# Side-chain swaps in a minibinder against F-type ATPase subunit delta

Target sequence: MPKLIPQQMGKILYLLTRDCQKKDLDKAIAVFLNLVVTQQMKAKIPYIVHAFMQYAQKAEGVIPASVTTTFPLSEKQKKELAKTFSFDEGMSKEVVDPSILGGVIVAFEGKRIDASFRSALNRMAHQL

Starting binder sequence: PSDEEMTPEEKEAYLRRALRRAMAAAEAGDESIPDEEIAEFLRRVLLKIREPGGHAALRRLFQ

This is the structural model for those sequences.
Amino acid sequence: MPKLIPQQMGKILYLLTRDCQKKDLDKAIAVFLNLVVTQQMKAKIPYIVHAFMQYAQKAEGVIPASVTTTFPLSEKQKKELAKTFSFDEGMSKEVVDPSILGGVIVAFEGKRIDASFRSALNRMAHQL
Amino acid sequence: PSDEEMTPEEKEAYLRRALRRAMAAAEAGDESIPDEEIAEFLRRVLLKIREPGGHAALRRLFQ
Repeated sequence: MPKLIPQQMGKILYLLTRDCQKKDLDKAIAVFLNLVVTQQMKAKIPYIVHAFMQYAQKAEGVIPASVTTTFPLSEKQKKELAKTFSFDEGMSKEVVDPSILGGVIVAFEGKRIDASFRSALNRMAHQL
Repeated sequence: PSDEEMTPEEKEAYLRRALRRAMAAAEAGDESIPDEEIAEFLRRVLLKIREPGGHAALRRLFQ
């Protein structure tokens, strides 16, 4: 039987579980664990999970969020923004741009939420 | 059953401890870890990655 490597095992774990409902995860895990035991890779689980995480990030198109602010954010503020907008904090890229005149612009997963004061002023100017 | 009632901090602490146990087993080449323990660890990883911020939280555990 061909020997698999942790990267291949991580991909298999992702493909087995990608479309599973929460209630079906245990069945998929049982199938995967049987493979792990057959490959004698129980001691490789941390490496397999790491490979799974990298593959899942790439496959799901988890794109770093872009958070544009007038001033640098604290780590607490970044955590609160990620929770509020439901994006991955560690995937965020902070952009400091004083020209937005305050507020925040959040762009992730093809969405853009522009709550900057510059955008509000531009909307008011167009009404003149 | 208790993971439905855990706070996010308690879930992260469980994952950190489980990862440390798994890393210790990996360093020792220990294949004797109970299947049920590995299954529960995998289950919690799979549930965590589906949560908002889950990818980042898991990546921090491996640093």

The target is F-type ATPase subunit delta, or possibly one domain of it, from a Candidatus Magasanikbacteria bacterium. The site is largely helical, with a hydrophobic stretch formed by target L25, I29, F32, L33, I45, V49, F52 and M53, bordered by polar residues such as K42 and E60. The 63-residue binder lays helix 2 along this stretch. Helix 1 meets target P46 and Y47, the connecting loop passes target K42, and helix 3 lies near target M53.

All structures and effects reported here are computed rather than measured. Each step swaps one or more binder residues in the running best, initially the starting design.

## 1. E4Q, E31Y, H55F

In the E4Q/E31Y/H55F variant, predicted recognition of the target is far poorer than in the running best. Binder E31 hydrogen-bonds to the backbone of target K42 and A43, whereas tyrosine only rests against A43. Phenylalanine at binder position 55 touches target M53 and Q57 but cannot make the histidine's hydrogen bond to E60. Position 4 loses a marginal contact with target K22. The missing hydrogen bonds are a plausible cause, although no swap is isolated.

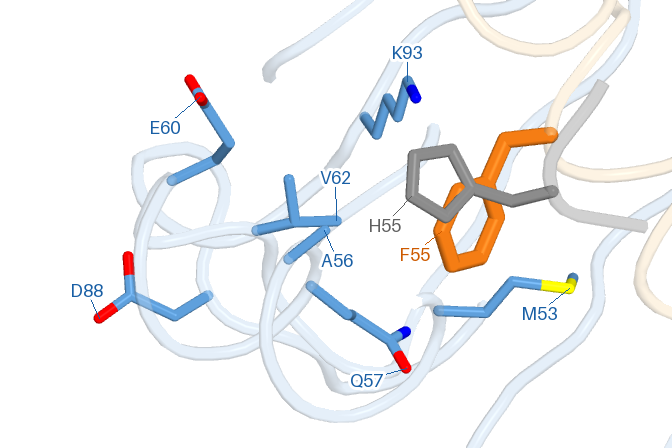
H55F near target M53, A56, Q57 and E60, with the old side chain gray, the new one orange and target residues blue. The close-ups each come from a single predicted structure, whose polar contacts are dashed; the text follows the consensus of the predictions, so the two can differ.

## 2. E31S, L42E, H55Y

Put simply, E31S, L42E and H55Y are predicted to make this binder stick much less tightly. The variant cannot be placed reliably, so its contacts are unknown. Besides altering the hydrogen-bonding residues of step 1, it puts a carboxylate where helix 2 leucine meets target I29 and F32, a probably costly setting for a charge.

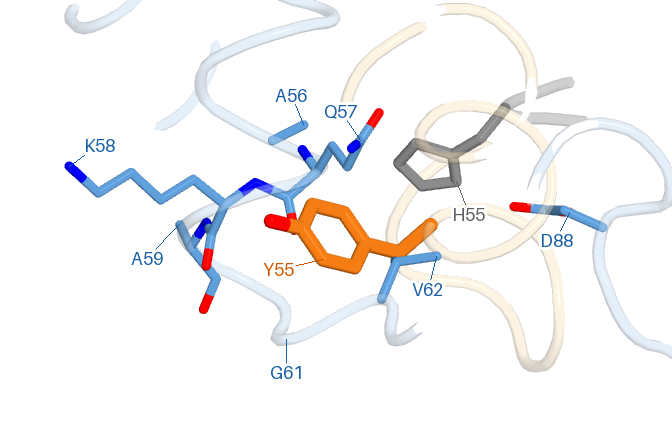
H55Y laid onto the earlier design's pose, with target A56, Q57 and V62 among the residues drawn.

## 3. G29I

The G29I variant is built from the running best and is computed to be by far the weaker binder. Binder G29, in the loop after helix 1, only grazes target A43, and isoleucine makes no persistent contact. So small a change in contacts does not explain the loss. Glycine can adopt backbone angles that other residues disfavor, and the loop may need that freedom to present E31.

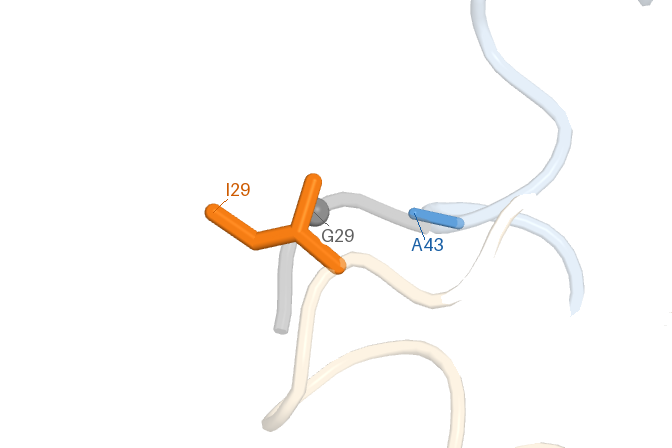
G29I with target A43.

## 4. A22E, E31G, A56P

It would seem that A22E, E31G and A56P leave predicted affinity much lower. No dependable bound arrangement emerges. Glutamate brings charge to helix 1 where alanine meets target P46, and glycine removes the side chain that bonds to the backbone of target K42 and A43. Proline, replacing a binder alanine next to target G90, may disturb helix 3. Any of these could contribute.

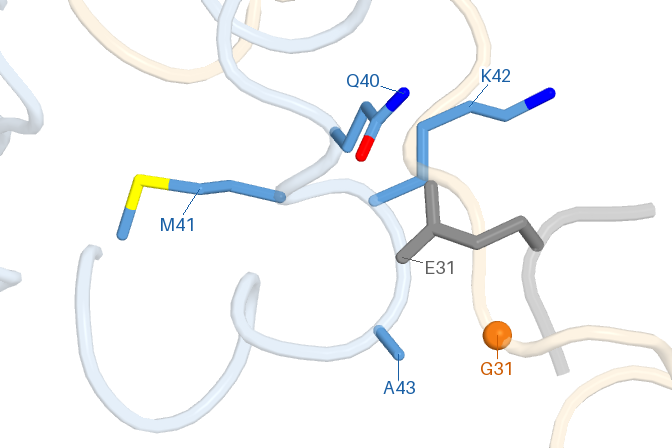
E31G superimposed on the earlier design's pose, beside target Q40, M41, K42 and A43.

## 5. S32Y

With S32Y, modelled recognition of the target falls far below that of the running best. The loop serine only brushes target K42, and tyrosine finds no lasting partner. Its neighbors change, however: binder E31 gains contact with target A43 but loses Q40 and the hydrogen bond from its own backbone to K42, while binder A26 leaves target Y47. The bulky ring probably acts indirectly, by shifting the loop.

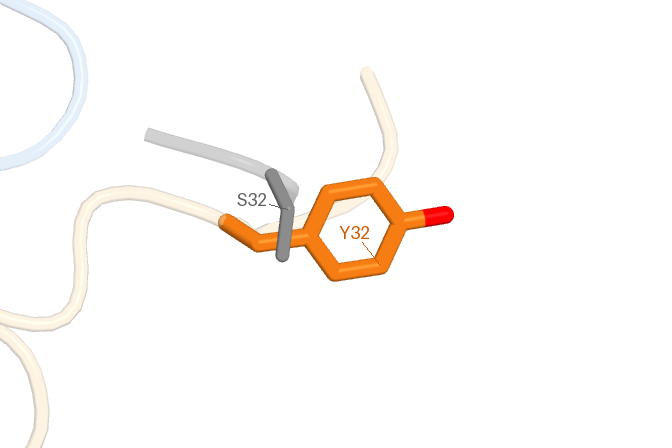
S32Y, with no target residue close enough to be drawn.

## 6. G29S, R43E

In short, G29S with R43E is expected to loosen the binder's hold greatly. Where the variant sits is uncertain. The loop again loses its glycine, and the charge is reversed at a helix 2 position that lies against target I29. Nearby target D26 could repel the new glutamate, but the glycine swap might suffice alone.

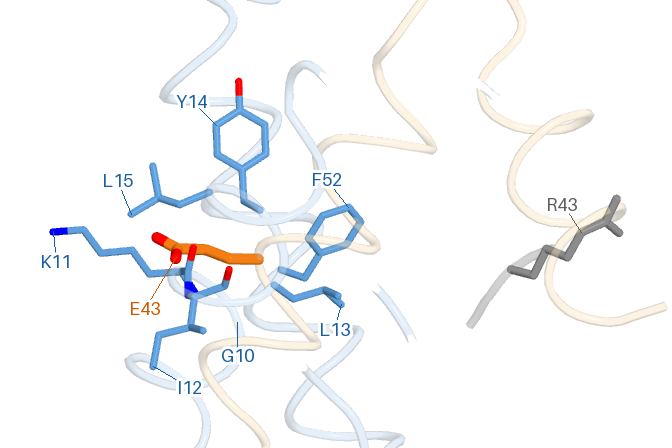
R43E overlaid on the earlier design's pose, with target L13, Y14 and F52 among the residues shown.

## 7. P1M, M23L, A28R

Built from the running best, the P1M/M23L/A28R variant is predicted to be the stronger binder. Only position 23, in helix 1, touches the target consistently, and leucine keeps the methionine's contact with target P46. A less flexible hydrophobic side chain might suit that proline ring, but the contacts do not show which swap helps. All three are carried forward.

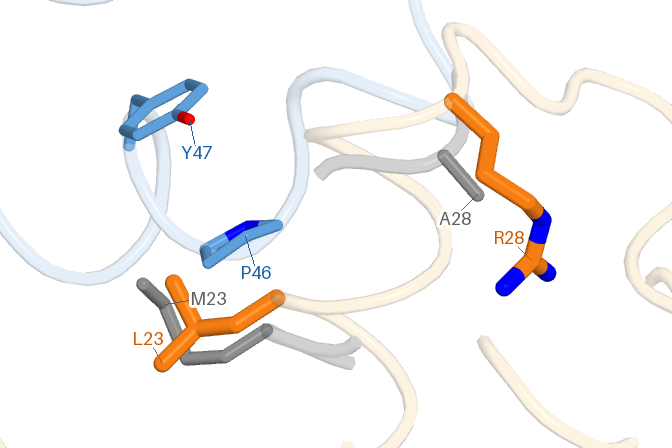
M23L and A28R with target P46 and Y47.

## 8. A26L, A39Y

A26L with A39Y appears to leave computed affinity much lower. On helix 2, tyrosine replaces a barely engaged alanine, lying against target I29 and hydrogen-bonding to target D26. On helix 1, leucine keeps target P46 but loses Y47. Binder E27 now reaches P46, while binder A22 leaves it and E31 loses both target Q40 and the bond from its backbone to K42. The added bulk may displace helix 1 and the loop, outweighing the new contacts.

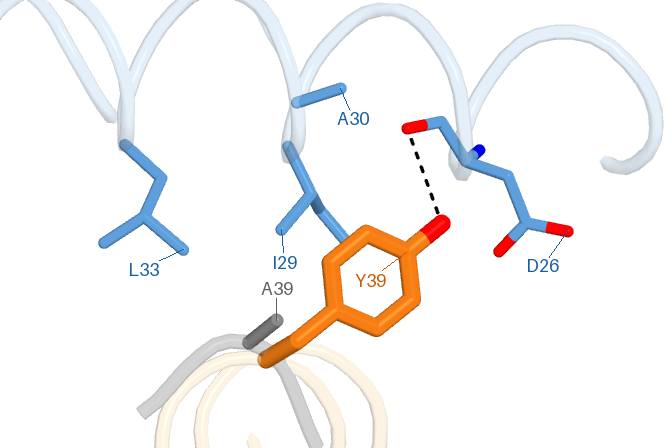
A39Y with target D26, I29, A30 and L33.

## 9. A26E, S32T, L42V

In the A26E/S32T/L42V variant, predicted recognition is much poorer than in the running best. Its placement is too uncertain to assign contacts. Glutamate introduces charge beside target P46 and Y47, and threonine adds a branch in the loop. Valine, shorter than leucine and less suited to a helix, may fail to reach target I29 and F32. These effects cannot be separated.

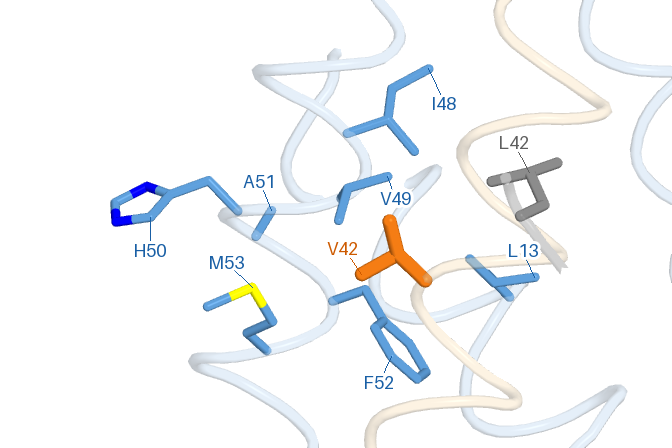
L42V laid onto the earlier design's pose, with target L13, V49 and F52 among the residues drawn.

## 10. Y14W

Put simply, Y14W is predicted to make this binder stick more tightly. Neither ring at this helix 1 position stays in touch with the target, so the contacts offer no explanation. Tryptophan might improve packing within the binder, but that is conjecture. W14 joins the running best.

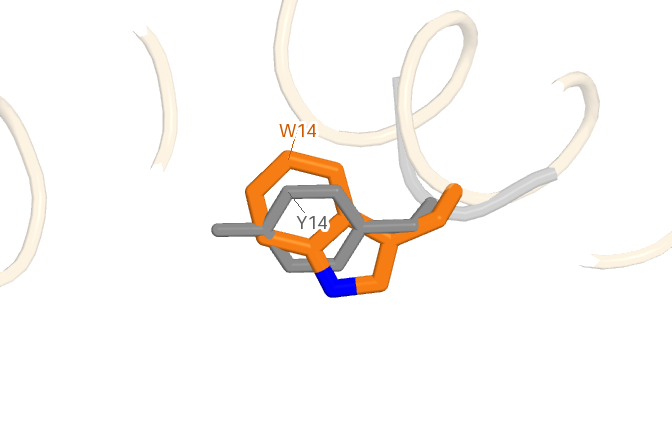
Y14W, with no target residue near enough to appear.

## 11. E51T

The E51T variant is computed to be neither appreciably stronger nor weaker than the running best. Position 51 lies in the binder loop after helix 2, and neither residue engages the target consistently. Its negative charge therefore seems dispensable. The running best keeps E51.

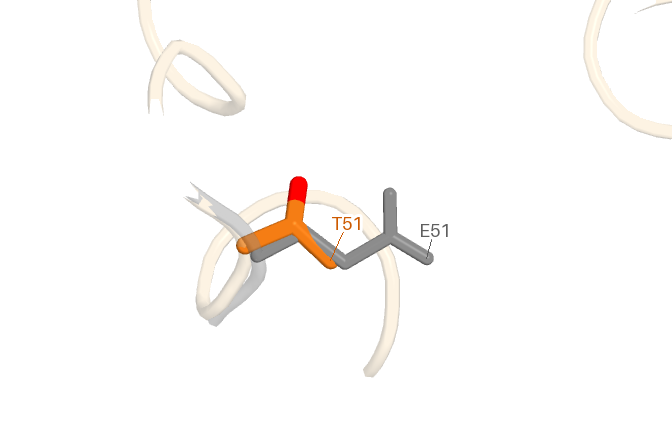
E51T, with no target residue within drawing range.

## 12. A22K, A26N, R43I

It would seem that A22K, A26N and R43I leave predicted affinity far lower. The binder has no well-defined position on the target. The helix 1 alanines facing target P46 and Y47 both become larger and polar, which may suit that close, nonpolar contact poorly. Isoleucine could still meet target I29, but lacks arginine's reach and charge.

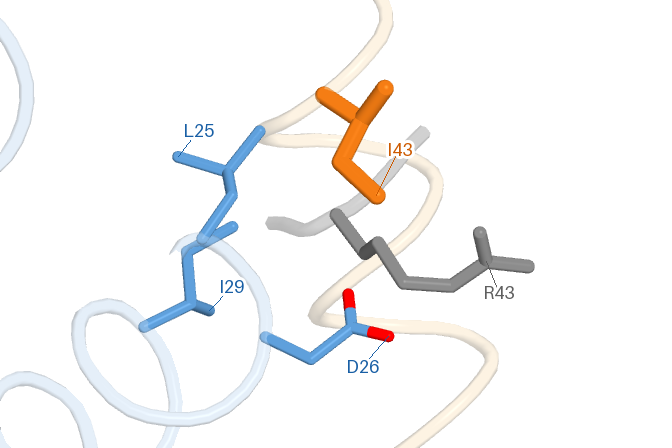
R43I with target L25, D26 and I29.

## 13. S2P, E5D

In the S2P/E5D variant, modelled recognition of the target is improved over the running best. Both positions lie in the binder's N-terminal loop, without sustained target contact before or after. Proline restricts the backbone and aspartate shortens the acidic side chain, but the contacts do not account for the gain. Both swaps are carried forward.

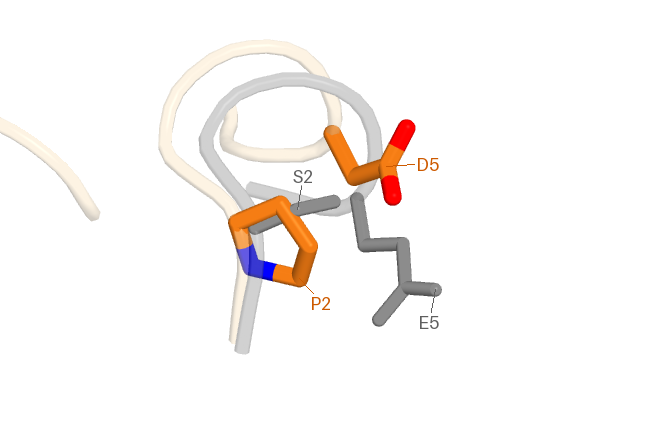
S2P and E5D, with no target residue close enough to be shown.

## 14. P34V, V45I

Simply stated, P34V with V45I is expected to make the binder stick far less tightly. No reliable complex is obtained. Binder P34 only skims target K42, but may shape the entry into helix 2. Binder V45 sits against target V49 and F52, where an extra carbon might crowd the fit. Either change could be responsible.

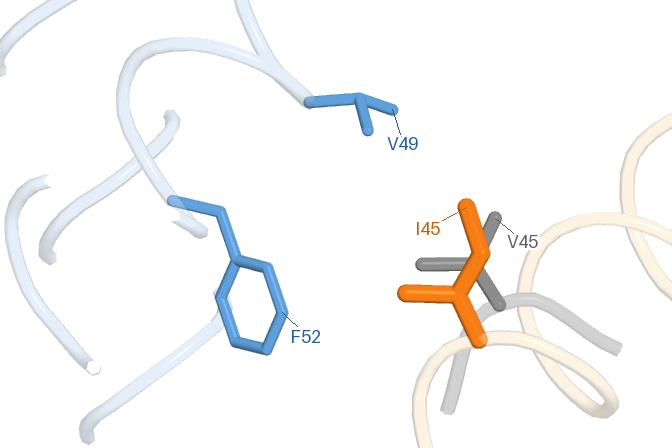
V45I with target V49 and F52.

## 15. L58I, F62Q

Derived from the running best, the L58I/F62Q variant is predicted to be much the weaker binder. In helix 3, isoleucine retains the leucine's contact with target M53, but glutamine scarcely reaches target V49, H50 and M53, which phenylalanine covers. Binder I49 and H55 gain contact with M53, while V45 loses target V49 and F52, and E31 loses the bond from its backbone to K42. Removing the ring is the likelier cause, though it is not isolated here.

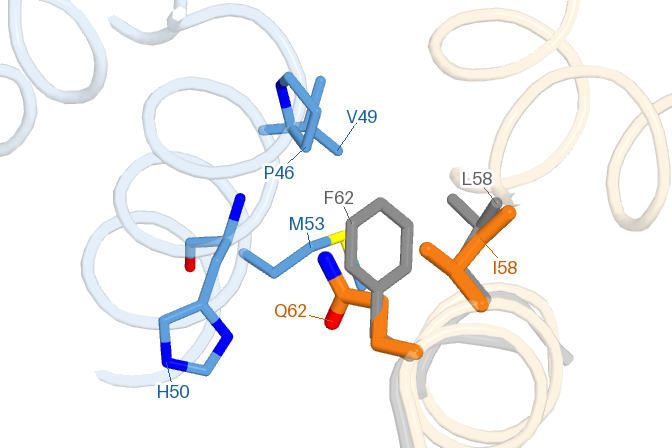
F62Q and L58I with target P46, V49, H50 and M53.

## 16. F62R

F62R appears to leave computed affinity much lower. Arginine keeps contact with target H50 and hydrogen-bonds to the backbone of P46, but gives up V49 and M53. Binder V45 also loses target F52, and binder H55 its bond to E60. Together with step 15, this single swap suggests that the patch needs hydrophobic cover, which a new hydrogen bond does not replace.

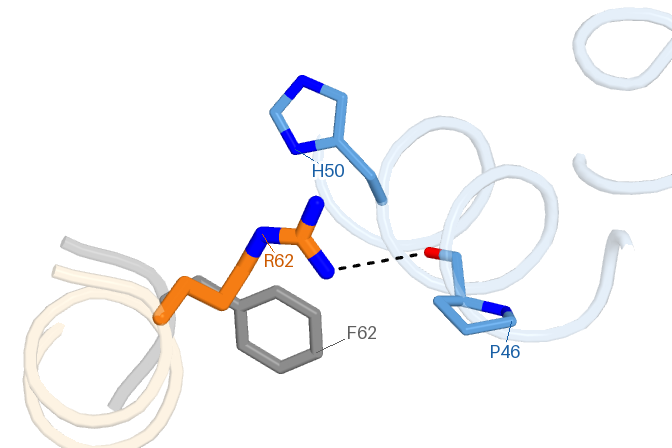
F62R with target P46 and H50, the old binder laid onto the new pose.

## 17. D35T, L42G, R43I

With D35T, L42G and R43I, predicted recognition is far poorer than in the running best. The variant's bound position is unresolved. In the running best, binder D35 forms a salt bridge with target K42, and binder R43 with target D26; neither replacement can do so. Glycine also removes the side chain against target I29 and F32 and may weaken helix 2. The loss cannot be assigned to one swap.

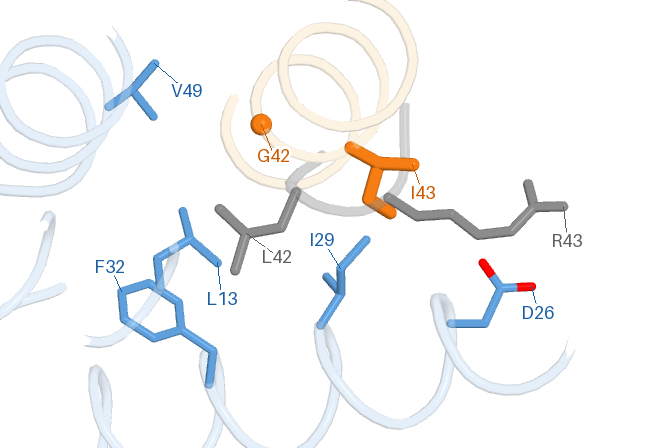
L42G and R43I with target L13, D26, I29, F32 and V49.

## 18. D3E, A22L, L23M

Put simply, D3E, A22L and L23M are predicted to make this binder stick about as tightly as before. Position 3 remains uninvolved, and positions 22 and 23 still meet target P46. Binder L19 gains contact with P46 and binder F41 with target V49, without evident benefit. This part of helix 1 seems to tolerate some hydrophobic variation, although opposing effects could cancel. None of the swaps is retained.

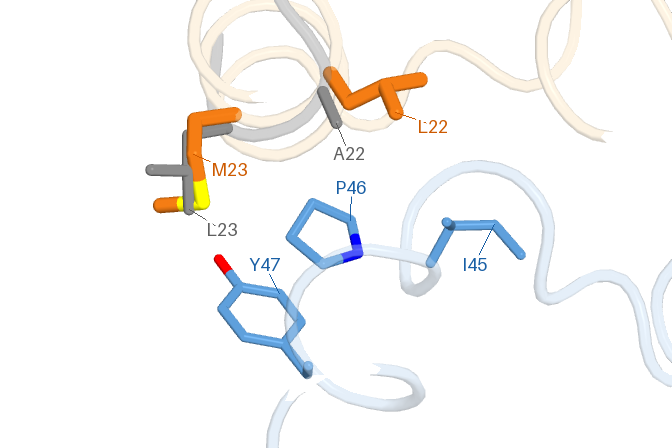
L23M and A22L with target I45, P46 and Y47.

## 19. L42W, V45L

The L42W/V45L variant is computed to be a much weaker binder than the running best. It cannot be positioned with confidence. Both swaps keep hydrophobic character but enlarge helix 2 side chains, one facing target I29 and F32, the other V49 and F52. Crowding is a reasonable inference. With the earlier variants, this suggests that shape matters here as well as hydrophobicity.

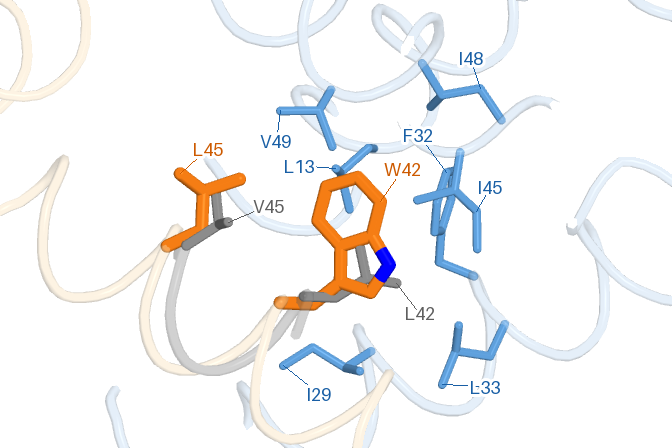
L42W and V45L among target residues including I29, F32, L33 and V49.

## The final design

The best design overall comes from step 13 and carries P1M, S2P, E5D, Y14W, M23L and A28R. Its interface is modelled with confidence, and its predicted binding is far better than that of the start. Of the changed residues, only L23 consistently touches the target, so contacts leave the gain largely unexplained.

Final binder sequence: MPDEDMTPEEKEAWLRRALRRALAAAERGDESIPDEEIAEFLRRVLLKIREPGGHAALRRLFQ

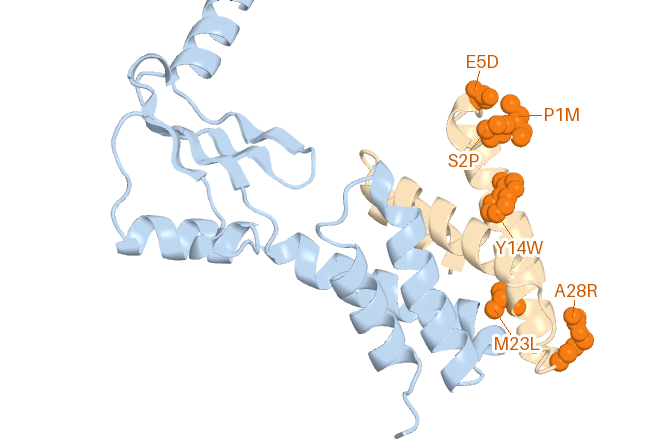
The final complex, with the target pale blue, the binder pale orange and side chains that differ from the start as orange spheres.

## What the predictions favor

The predictions favor a closely fitted hydrophobic face on binder helix 2, formed by I38, F41, L42, V45, L46, L47 and I49, along the target surface that includes L25, I29, F32, I45, V49 and F52. Every variant altering binder L42 or V45 fares much worse, though always with accompanying swaps. On helix 3, F62 is favored over polar replacements against target V49, H50 and M53. On helix 1, target P46 and Y47 appear to suit nonpolar residues at 22 and 23 and a small alanine at 26.

Around this core, the favored design keeps binder E31 bonded to the backbone of target K42 and A43, binder D35 paired with target K42, and binder R43 with target D26. Binder R50 bonds to the backbone of target T17 and C20, and binder H55 to target E60. None of these is tested alone.

The predictions argue against bulk at binder G29 or S32, charge on the hydrophobic face, and new contacts gained at the expense of the loop's hydrogen bonds.